Designing a minibinder for carbon monoxide dehydrogenase subunit G

The surface that this binder covers on carbon monoxide dehydrogenase subunit G is formed by strands, helices and their connecting loops. It is largely nonpolar, rich in aliphatic and aromatic side chains, with scattered glycines and charged residues. The binder is a chain of 65 residues that forms two helices. Every structure here is a computed model, and every binding outcome is predicted from such models rather than measured.

Target sequence: MDMNGSERIEAPVETVWQALNDPEILRQAIPGCESLDKTSDTAMTAKVVLKIGPIKAKFEGAVELQNLNPPHSYTIAGEGKGGLAGFAKGGADVSLEADGPDATILTYTVKAEVGGKIAQLGSRLIDSTSKKLAGEFFSKFGAIVAGGGADGEPQTA

Starting binder sequence: SSKIIRFLKELSKIFKRELEELYEELKEENGGDEEEIEEKAESLASFLEFFYFLFAIIALRISSS

Modelled complex:
Amino acid sequence: MDMNGSERIEAPVETVWQALNDPEILRQAIPGCESLDKTSDTAMTAKVVLKIGPIKAKFEGAVELQNLNPPHSYTIAGEGKGGLAGFAKGGADVSLEADGPDATILTYTVKAEVGGKIAQLGSRLIDSTSKKLAGEFFSKFGAIVAGGGADGEPQTA
Amino acid sequence: SSKIIRFLKELSKIFKRELEELYEELKEENGGDEEEIEEKAESLASFLEFFYFLFAIIALRISSS
Repeated sequence: MDMNGSERIEAPVETVWQALNDPEILRQAIPGCESLDKTSDTAMTAKVVLKIGPIKAKFEGAVELQNLNPPHSYTIAGEGKGGLAGFAKGGADVSLEADGPDATILTYTVKAEVGGKIAQLGSRLIDSTSKKLAGEFFSKFGAIVAGGGADGEPQTA
Repeated sequence: SSKIIRFLKELSKIFKRELEELYEELKEENGGDEEEIEEKAESLASFLEFFYFLFAIIALRISSS
């Protein structure tokens, strides 16, 4: 499964590059997260239990950041295991290019492999759901980065 | 920080809604074979959670530090 796109963010490239390095925020943000551990400066592992109707889905995952080239690019490599005969391996390449002093073009490429028989039966749903999540993520992320300091929302003041 | 958490909570709602829709579709396709439905749903949900995990890491790496 391959997916790519780009987003223009109304913020300087250095602002977009900054990363929140707080495992507690990640733990709160990941649905069903039971544990999240930084295993090194560039690696994390997580255990998640997610409920769907009567079903409990367990996920164990690990990610590693690679090819860090501040403030321009990095790669995320990751794998996860969950369910019967199901697994995933993949990653994302992320790059930032300045579009003047106050804007950034973020480009991403995601590649993921789904194993087992389940990939054949669910590939349409996997692809459509993954595209929805990516689109929502980068559109809302760009709005947050661009508007967070200048928007004047009461919750941020 | 609170804006990023709200953003990820909104993504979590979309993610959970898509999982419920997937479960219902599997029930229709498999005609009441509860064991097969559960196996397929668990595997697909775990894969989609992997995607959510990747995007959460991306968000925290390209947001403020």

Each trial mutates the working design, meaning the best binder so far, and is compared with it.

1. Problem: What does Ile14Thr do in the binder's first helix? Solution: Predicted affinity is about the same, so the starting binder remains the working design. Isoleucine rests against target Glu136, whereas the smaller, more polar threonine only grazes Glu136 and Lys140. The original contact appears to contribute little.

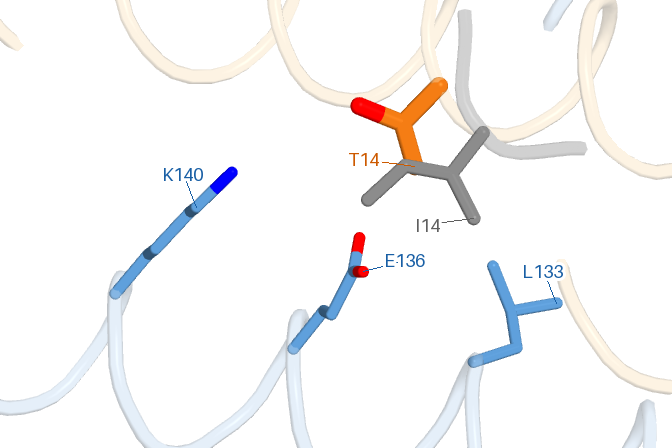
Ile14Thr, with the old side chain in gray, the new one in orange, and target Leu133, Glu136 and Lys140 in blue. Throughout, dashed lines are the polar contacts of just the one model drawn; only those that persist from model to model count as bonds in the text.

2. Problem: How does Leu48Met fare in the second helix? Solution: It is predicted to be tolerated, but is not kept. Flexible methionine preserves leucine's contact with target Thr129 and also reaches Leu133, with no evident benefit.

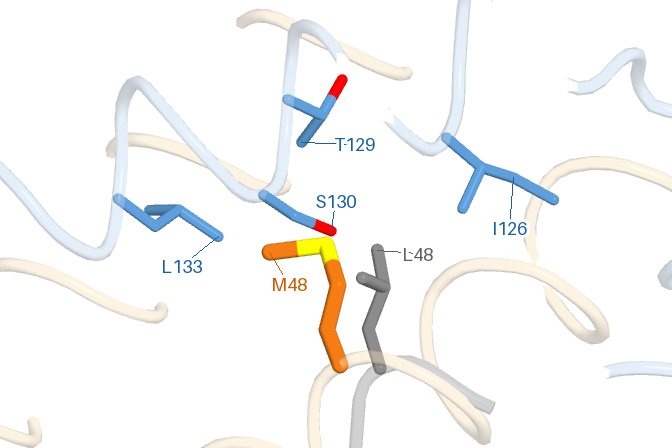
Leu48Met beside target Thr129 and Leu133.

3. Problem: What follows from Ser43Phe + Ser65Asn? Solution: There is no clear predicted gain or loss, and neither is retained. In the second helix, phenylalanine keeps serine's contact with target Ile118 and spreads over Ala85, Gly86, Phe87 and Val114. The binder's last residue skims target Gln18 either way. The contacts do not explain why the broader coverage brings nothing.

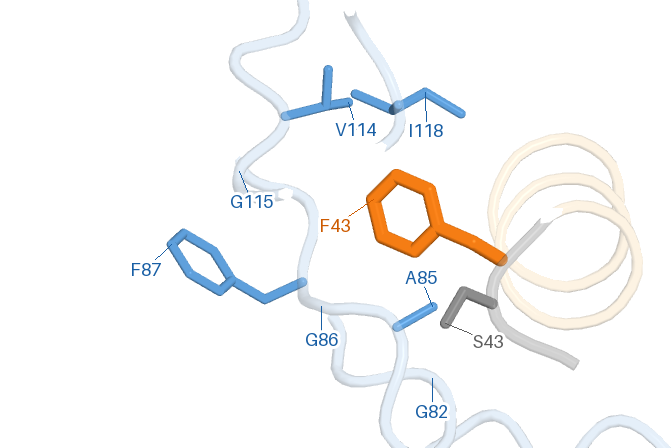
Ser43Phe with target Ala85, Gly86, Phe87, Val114 and Ile118.

4. Problem: What is the effect of Lys3Leu + Ser43Met + Ser46Trp + Ala56Val? Solution: Predicted affinity holds level, and the working design stands. Binder Trp46 replaces serine's hydrogen bond to the backbone of target Lys58 with one to that of Lys81, and covers a patch including Phe59, Gly82 and Ile118. Binder Met43 extends to target Lys117 and Leu121, Val56 meets target Ala29, and Leu3 trades a backbone hydrogen bond at target Gly148 for nonpolar contact. Individual effects may offset one another.

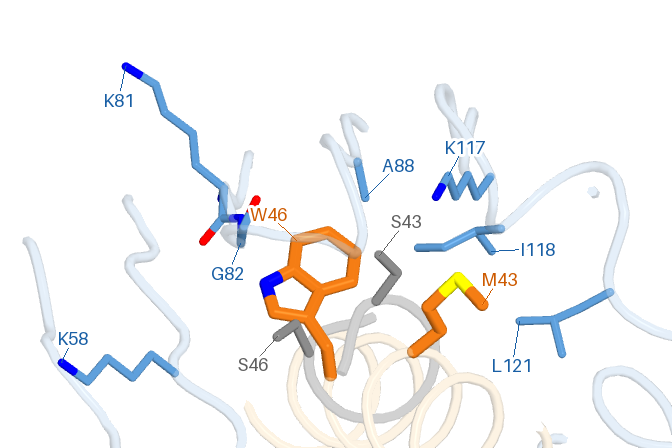
Ser46Trp + Ser43Met among target Lys58, Lys81, Gly82, Lys117, Ile118 and Leu121.

5. Problem: What happens with Leu22Phe + Leu48His + Phe51Ile + Ile58Arg? Solution: The prediction is about even, though doubtful, and the set is dropped. Arginine brings a charge to where isoleucine touched nonpolar target Ile76 and Phe138. That would usually be costly, but this variant cannot be placed reliably, so its contacts are unknown.

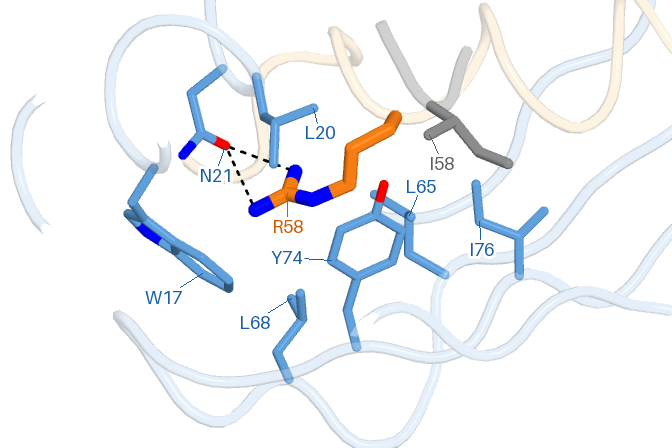
Ile58Arg with target Trp17, Leu20, Leu65, Tyr74 and Ile76.

6. Problem: How does Arg6Glu + Glu38Leu + Glu39Leu + Leu60Tyr compare? Solution: Predicted affinity is similar, in an uncertain model, and nothing is adopted. Binder Arg6 and Glu39 had no consistent partners, Glu38 met target Ile55, and Leu60 lay against target Leu20 and Leu26. Where their replacements sit is unresolved.

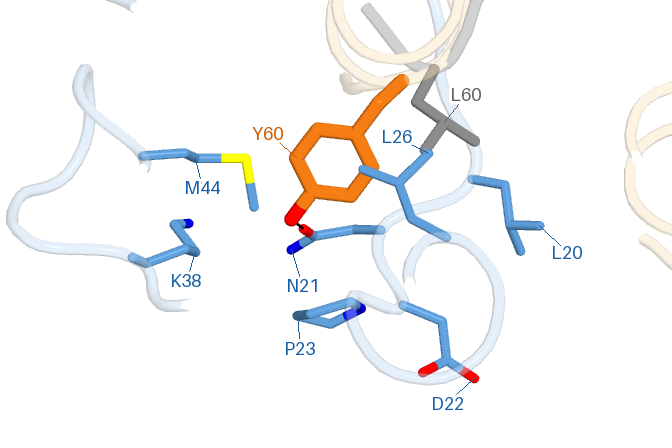
Leu60Tyr with target Leu20, Pro23, Leu26 and Met44.

7. Problem: What does Glu25Leu + Ser46Asn do? Solution: The pair is tentatively predicted to be neutral and is set aside. Leucine cannot form the salt bridge that first-helix Glu25 made with target Arg124. Asparagine could in principle preserve serine's hydrogen bond to target Lys58, but the modeled arrangement is too uncertain to tell.

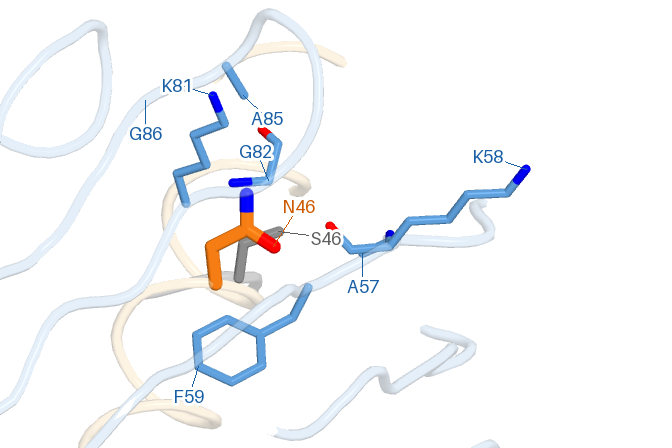
Ser46Asn near target Lys58, Phe59, Lys81 and Gly82.

8. Problem: What comes of Phe15Leu in the first helix? Solution: Little change is predicted, with low confidence, and phenylalanine stays. Its ring lies against target Leu50 and Leu133. Leucine is smaller and still nonpolar, but its contacts cannot be assigned here.

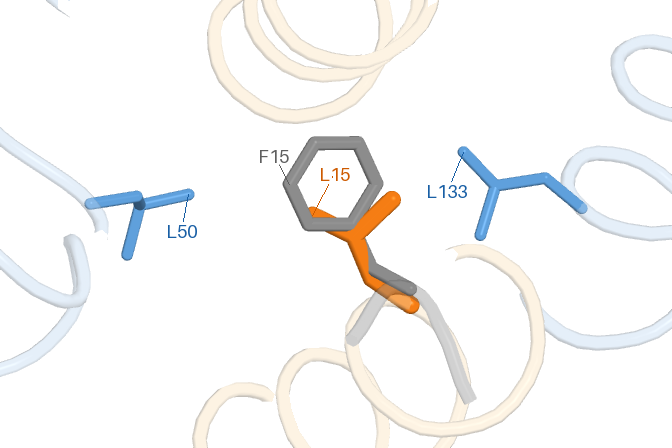
Phe15Leu with target Leu50 and Leu133.

9. Problem: How does the complex respond to Ala45Leu? Solution: Predicted affinity hardly moves, an uncertain result that leaves the working design as it is. This second-helix alanine only brushes target Ile52 and Ala57. Without a dependable model, it is unclear whether leucine fills the space beside them.

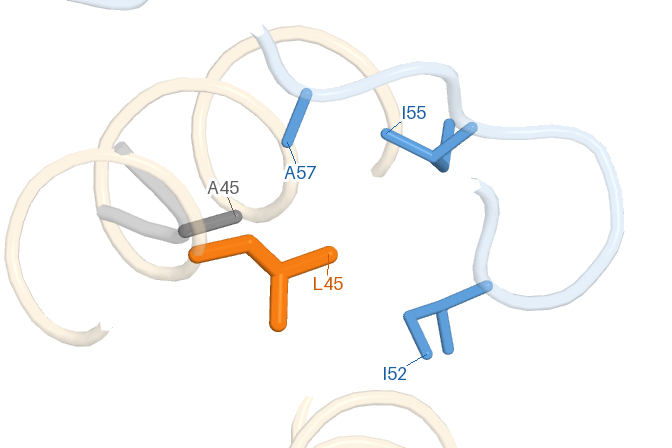
Ala45Leu near target Ile52, Ile55 and Ala57.

10. Problem: What results from Phe15Leu + Phe51Leu? Solution: The pair is predicted to be tolerated, but is not carried forward. Binder position 15 keeps target Leu133 and loses Leu50. In the second helix, position 51 keeps target Ser130 and loses Met1, Met3 and Val110. Neither ring seems essential in this background.

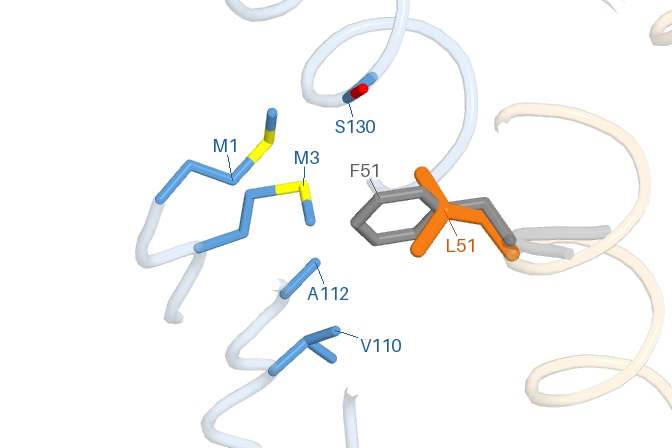
Phe51Leu with target Met1, Met3, Val110 and Ser130.

11. Problem: What does the charge reversal Glu18Lys do? Solution: Predicted affinity is roughly unchanged, and glutamate stays. A salt bridge from the first helix to target Lys132 gives way to neighboring positive charges. The contacts do not explain why this carries no apparent penalty.

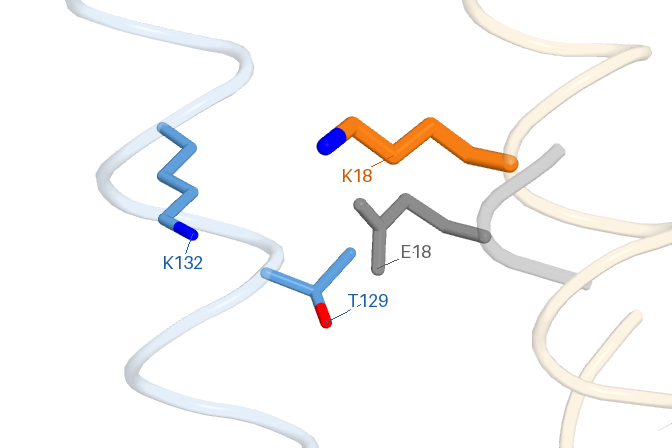
Glu18Lys beside target Thr129 and Lys132.

12. Problem: How does Ser1Val + Leu48Tyr fare? Solution: No predicted gain or loss emerges, with some doubt, and both are discarded. Binder Ser1 had no regular partner, while Leu48 touched target Thr129. The model is too unsure to show how the bulkier tyrosine fits.

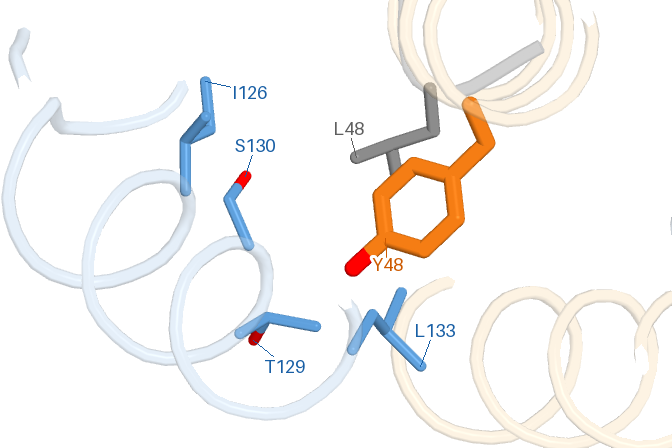
Leu48Tyr with target Ile126, Thr129, Ser130 and Leu133.

13. Problem: What follows from Glu38Leu + Glu42Ile + Phe55Leu + Ala56Ile, all in the second helix? Solution: The set is predicted to be neutral and is not kept. Binder Leu55 retains target Ala134 and Phe137 while exchanging Met3 for Leu133, and binder Ile56 settles against target Leu26. Position 38 shifts from target Ile55 to Pro54, and position 42 loses target Ala57. Contact seems mostly to be redistributed.

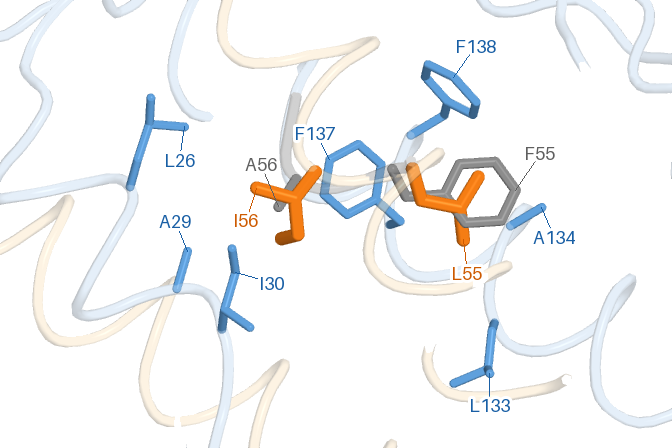
Phe55Leu + Ala56Ile among target Leu26, Leu133, Ala134 and Phe137.

14. Problem: What is the effect of Phe51Met? Solution: Predicted affinity stays about level, so the working design is unaltered. Methionine keeps target Met1 and reaches Ala112, giving up Met3, Val110 and Ser130. As with leucine, the site appears to accept another nonpolar shape.

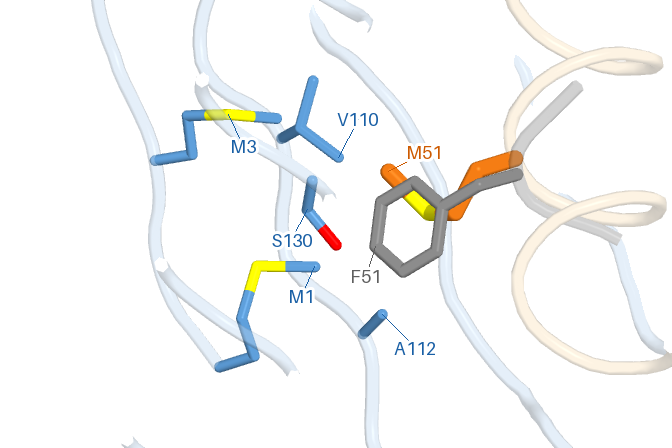
Phe51Met with target Met1, Met3, Val110 and Ala112.

15. Problem: What happens with Lys3His + Phe7Tyr in the first helix? Solution: The pair is predicted to be tolerated without benefit and is left behind. Tyrosine stays against target Lys140, Phe141 and Ile144 and forms a hydrogen bond to the backbone of Phe137. Histidine loses lysine's bond to target Gly148, so the changes may cancel.

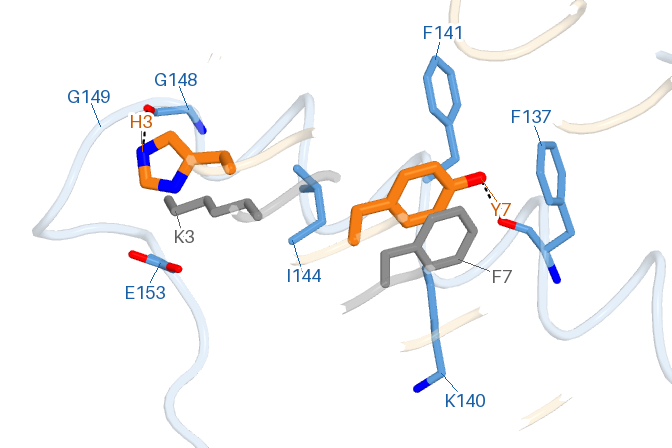
Phe7Tyr + Lys3His beside target Phe137, Lys140, Phe141, Ile144 and Gly148.

16. Problem: How does Ser46Val + Ile62Asn compare? Solution: Predicted affinity increases greatly, and this becomes the working design. Valine gives up serine's hydrogen bond to target Lys58 and nestles against Gly82 and Ile118. At the end of the second helix, where isoleucine touched target Phe141, asparagine instead meets Val16, Tyr74 and Leu106, with a hydrogen bond to Tyr74. Binder Ser43 also gains a hydrogen bond to the backbone of target Ala85. Compact nonpolar contact and a well-partnered amide may both help, but neither mutation is tested alone.

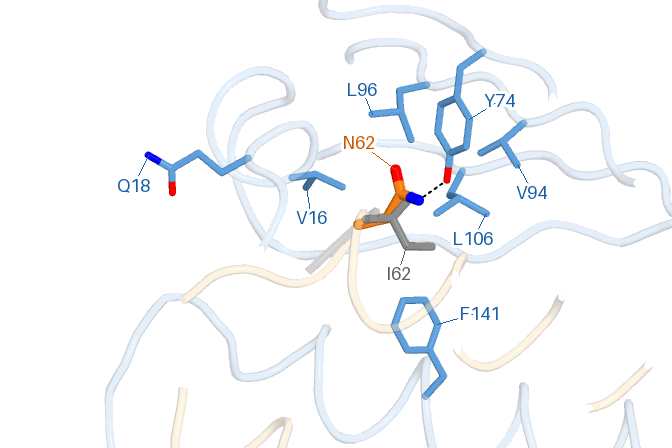
Ile62Asn with target Val16, Tyr74, Leu106 and Phe141.

17. Problem: What does Glu18Ile do? Solution: It is predicted to destabilize the complex and is rejected. Isoleucine touches target Lys132 and Leu133 and removes a like-charge approach to Glu136, but forfeits the salt bridge to Lys132. Binder Ser12 and Lys16 also lose target Pro31. Since Glu18Lys broke the bridge without a predicted loss, either the bridge matters more in this background or the other shifts may be responsible.

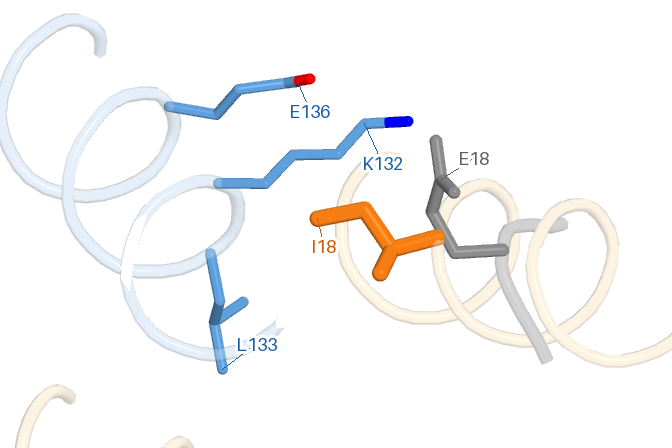
Glu18Ile beside target Lys132, Leu133 and Glu136.

18. Problem: What comes of Leu11Ala in the first helix? Solution: It brings a predicted gain and joins the working design. Alanine touches target Phe137, as leucine did. Binder Leu19 gains target Leu50, binder Phe51 exchanges target Leu133 for Ala112, and binder Glu21 loses a salt bridge to target Lys132. The smaller side chain may let the helices settle more comfortably, although the contacts do not establish this.

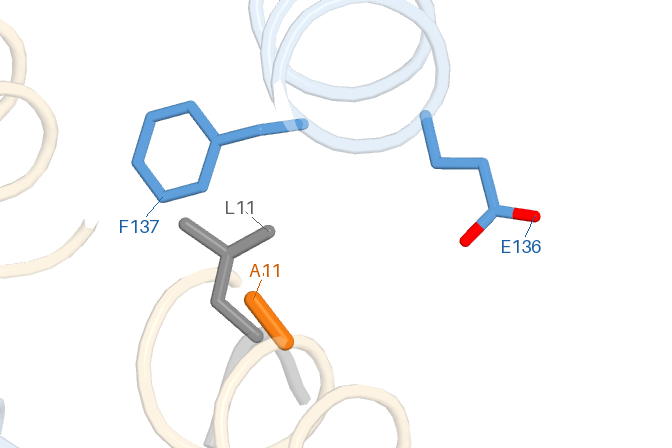
Leu11Ala beside target Glu136 and Phe137.

19. Problem: What results from Lys3Arg + Tyr23Glu + Phe51Leu + Arg61Ile? Solution: The set is predicted to be advantageous, and all are kept. Near the end of the second helix, Ile61 preserves a backbone-to-backbone hydrogen bond with target Gln18 and contacts with Leu65 and Tyr74, while adding Leu20. Binder Arg3 remains marginal, Glu23 keeps only target Pro54, and Leu51 keeps target Met1 and Ser130. Isoleucine plausibly suits its nonpolar neighbors better than arginine, but its share of the effect cannot be separated.

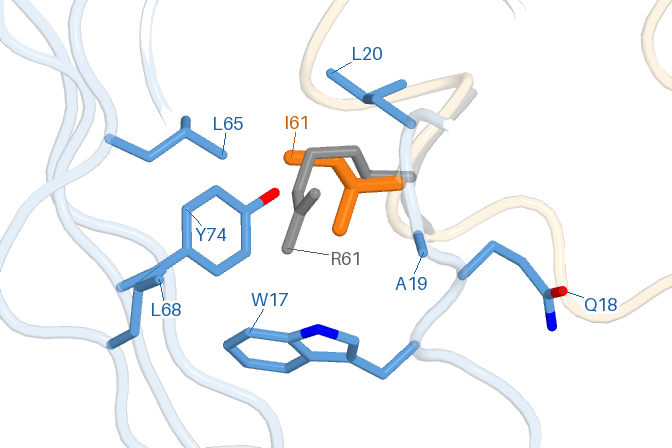
Arg61Ile with target Gln18, Leu20, Leu65 and Tyr74.

The best design overall carries Lys3Arg + Leu11Ala + Tyr23Glu + Ser46Val + Phe51Leu + Arg61Ile + Ile62Asn. Its predicted affinity is far above that of the starting binder, and its interface is modeled with confidence.

Final binder sequence: SSRIIRFLKEASKIFKRELEELEEELKEENGGDEEEIEEKAESLAVFLEFLYFLFAIIALINSSS

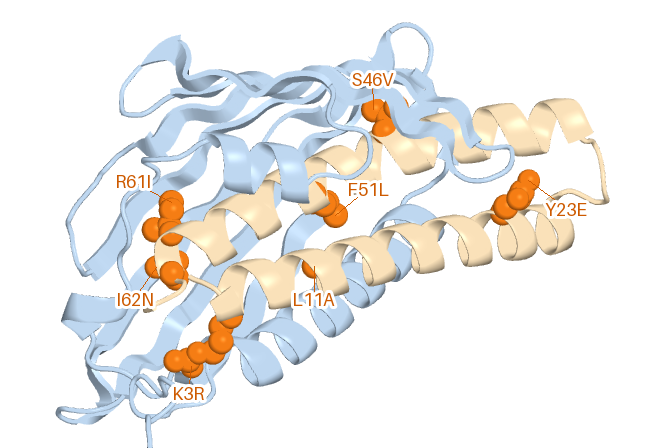
The whole final complex, with the target in pale blue, the binder in pale orange and side chains that differ from the start as orange spheres.

For this target, the predictions favor a largely nonpolar second helix. Binder Phe50 and Phe53 cover the strands around target Phe59, while binder Phe47, Phe55, Ile57, Ile58 and Leu60 extend the hydrophobic interface. From the first helix, Phe7 meets target Phe137 and Phe141, and Phe15 meets target Leu50 and Leu133. These roles rest mainly on modeled contacts, since several of the positions are never varied.

The predictions also favor a small side chain at binder position 11, the only gain traced to a single mutation, and glutamate over isoleucine at position 18, beside target Lys132. The largest predicted gain pairs a compact valine at position 46 with an asparagine at 62 that hydrogen bonds to target Tyr74. Aliphatic residues at binder positions 51 and 61 are favored as part of a combination. What they do not support is adding bulk merely to touch more surface: variants with large side chains at binder positions 43 and 46 cover more of the target without any predicted gain.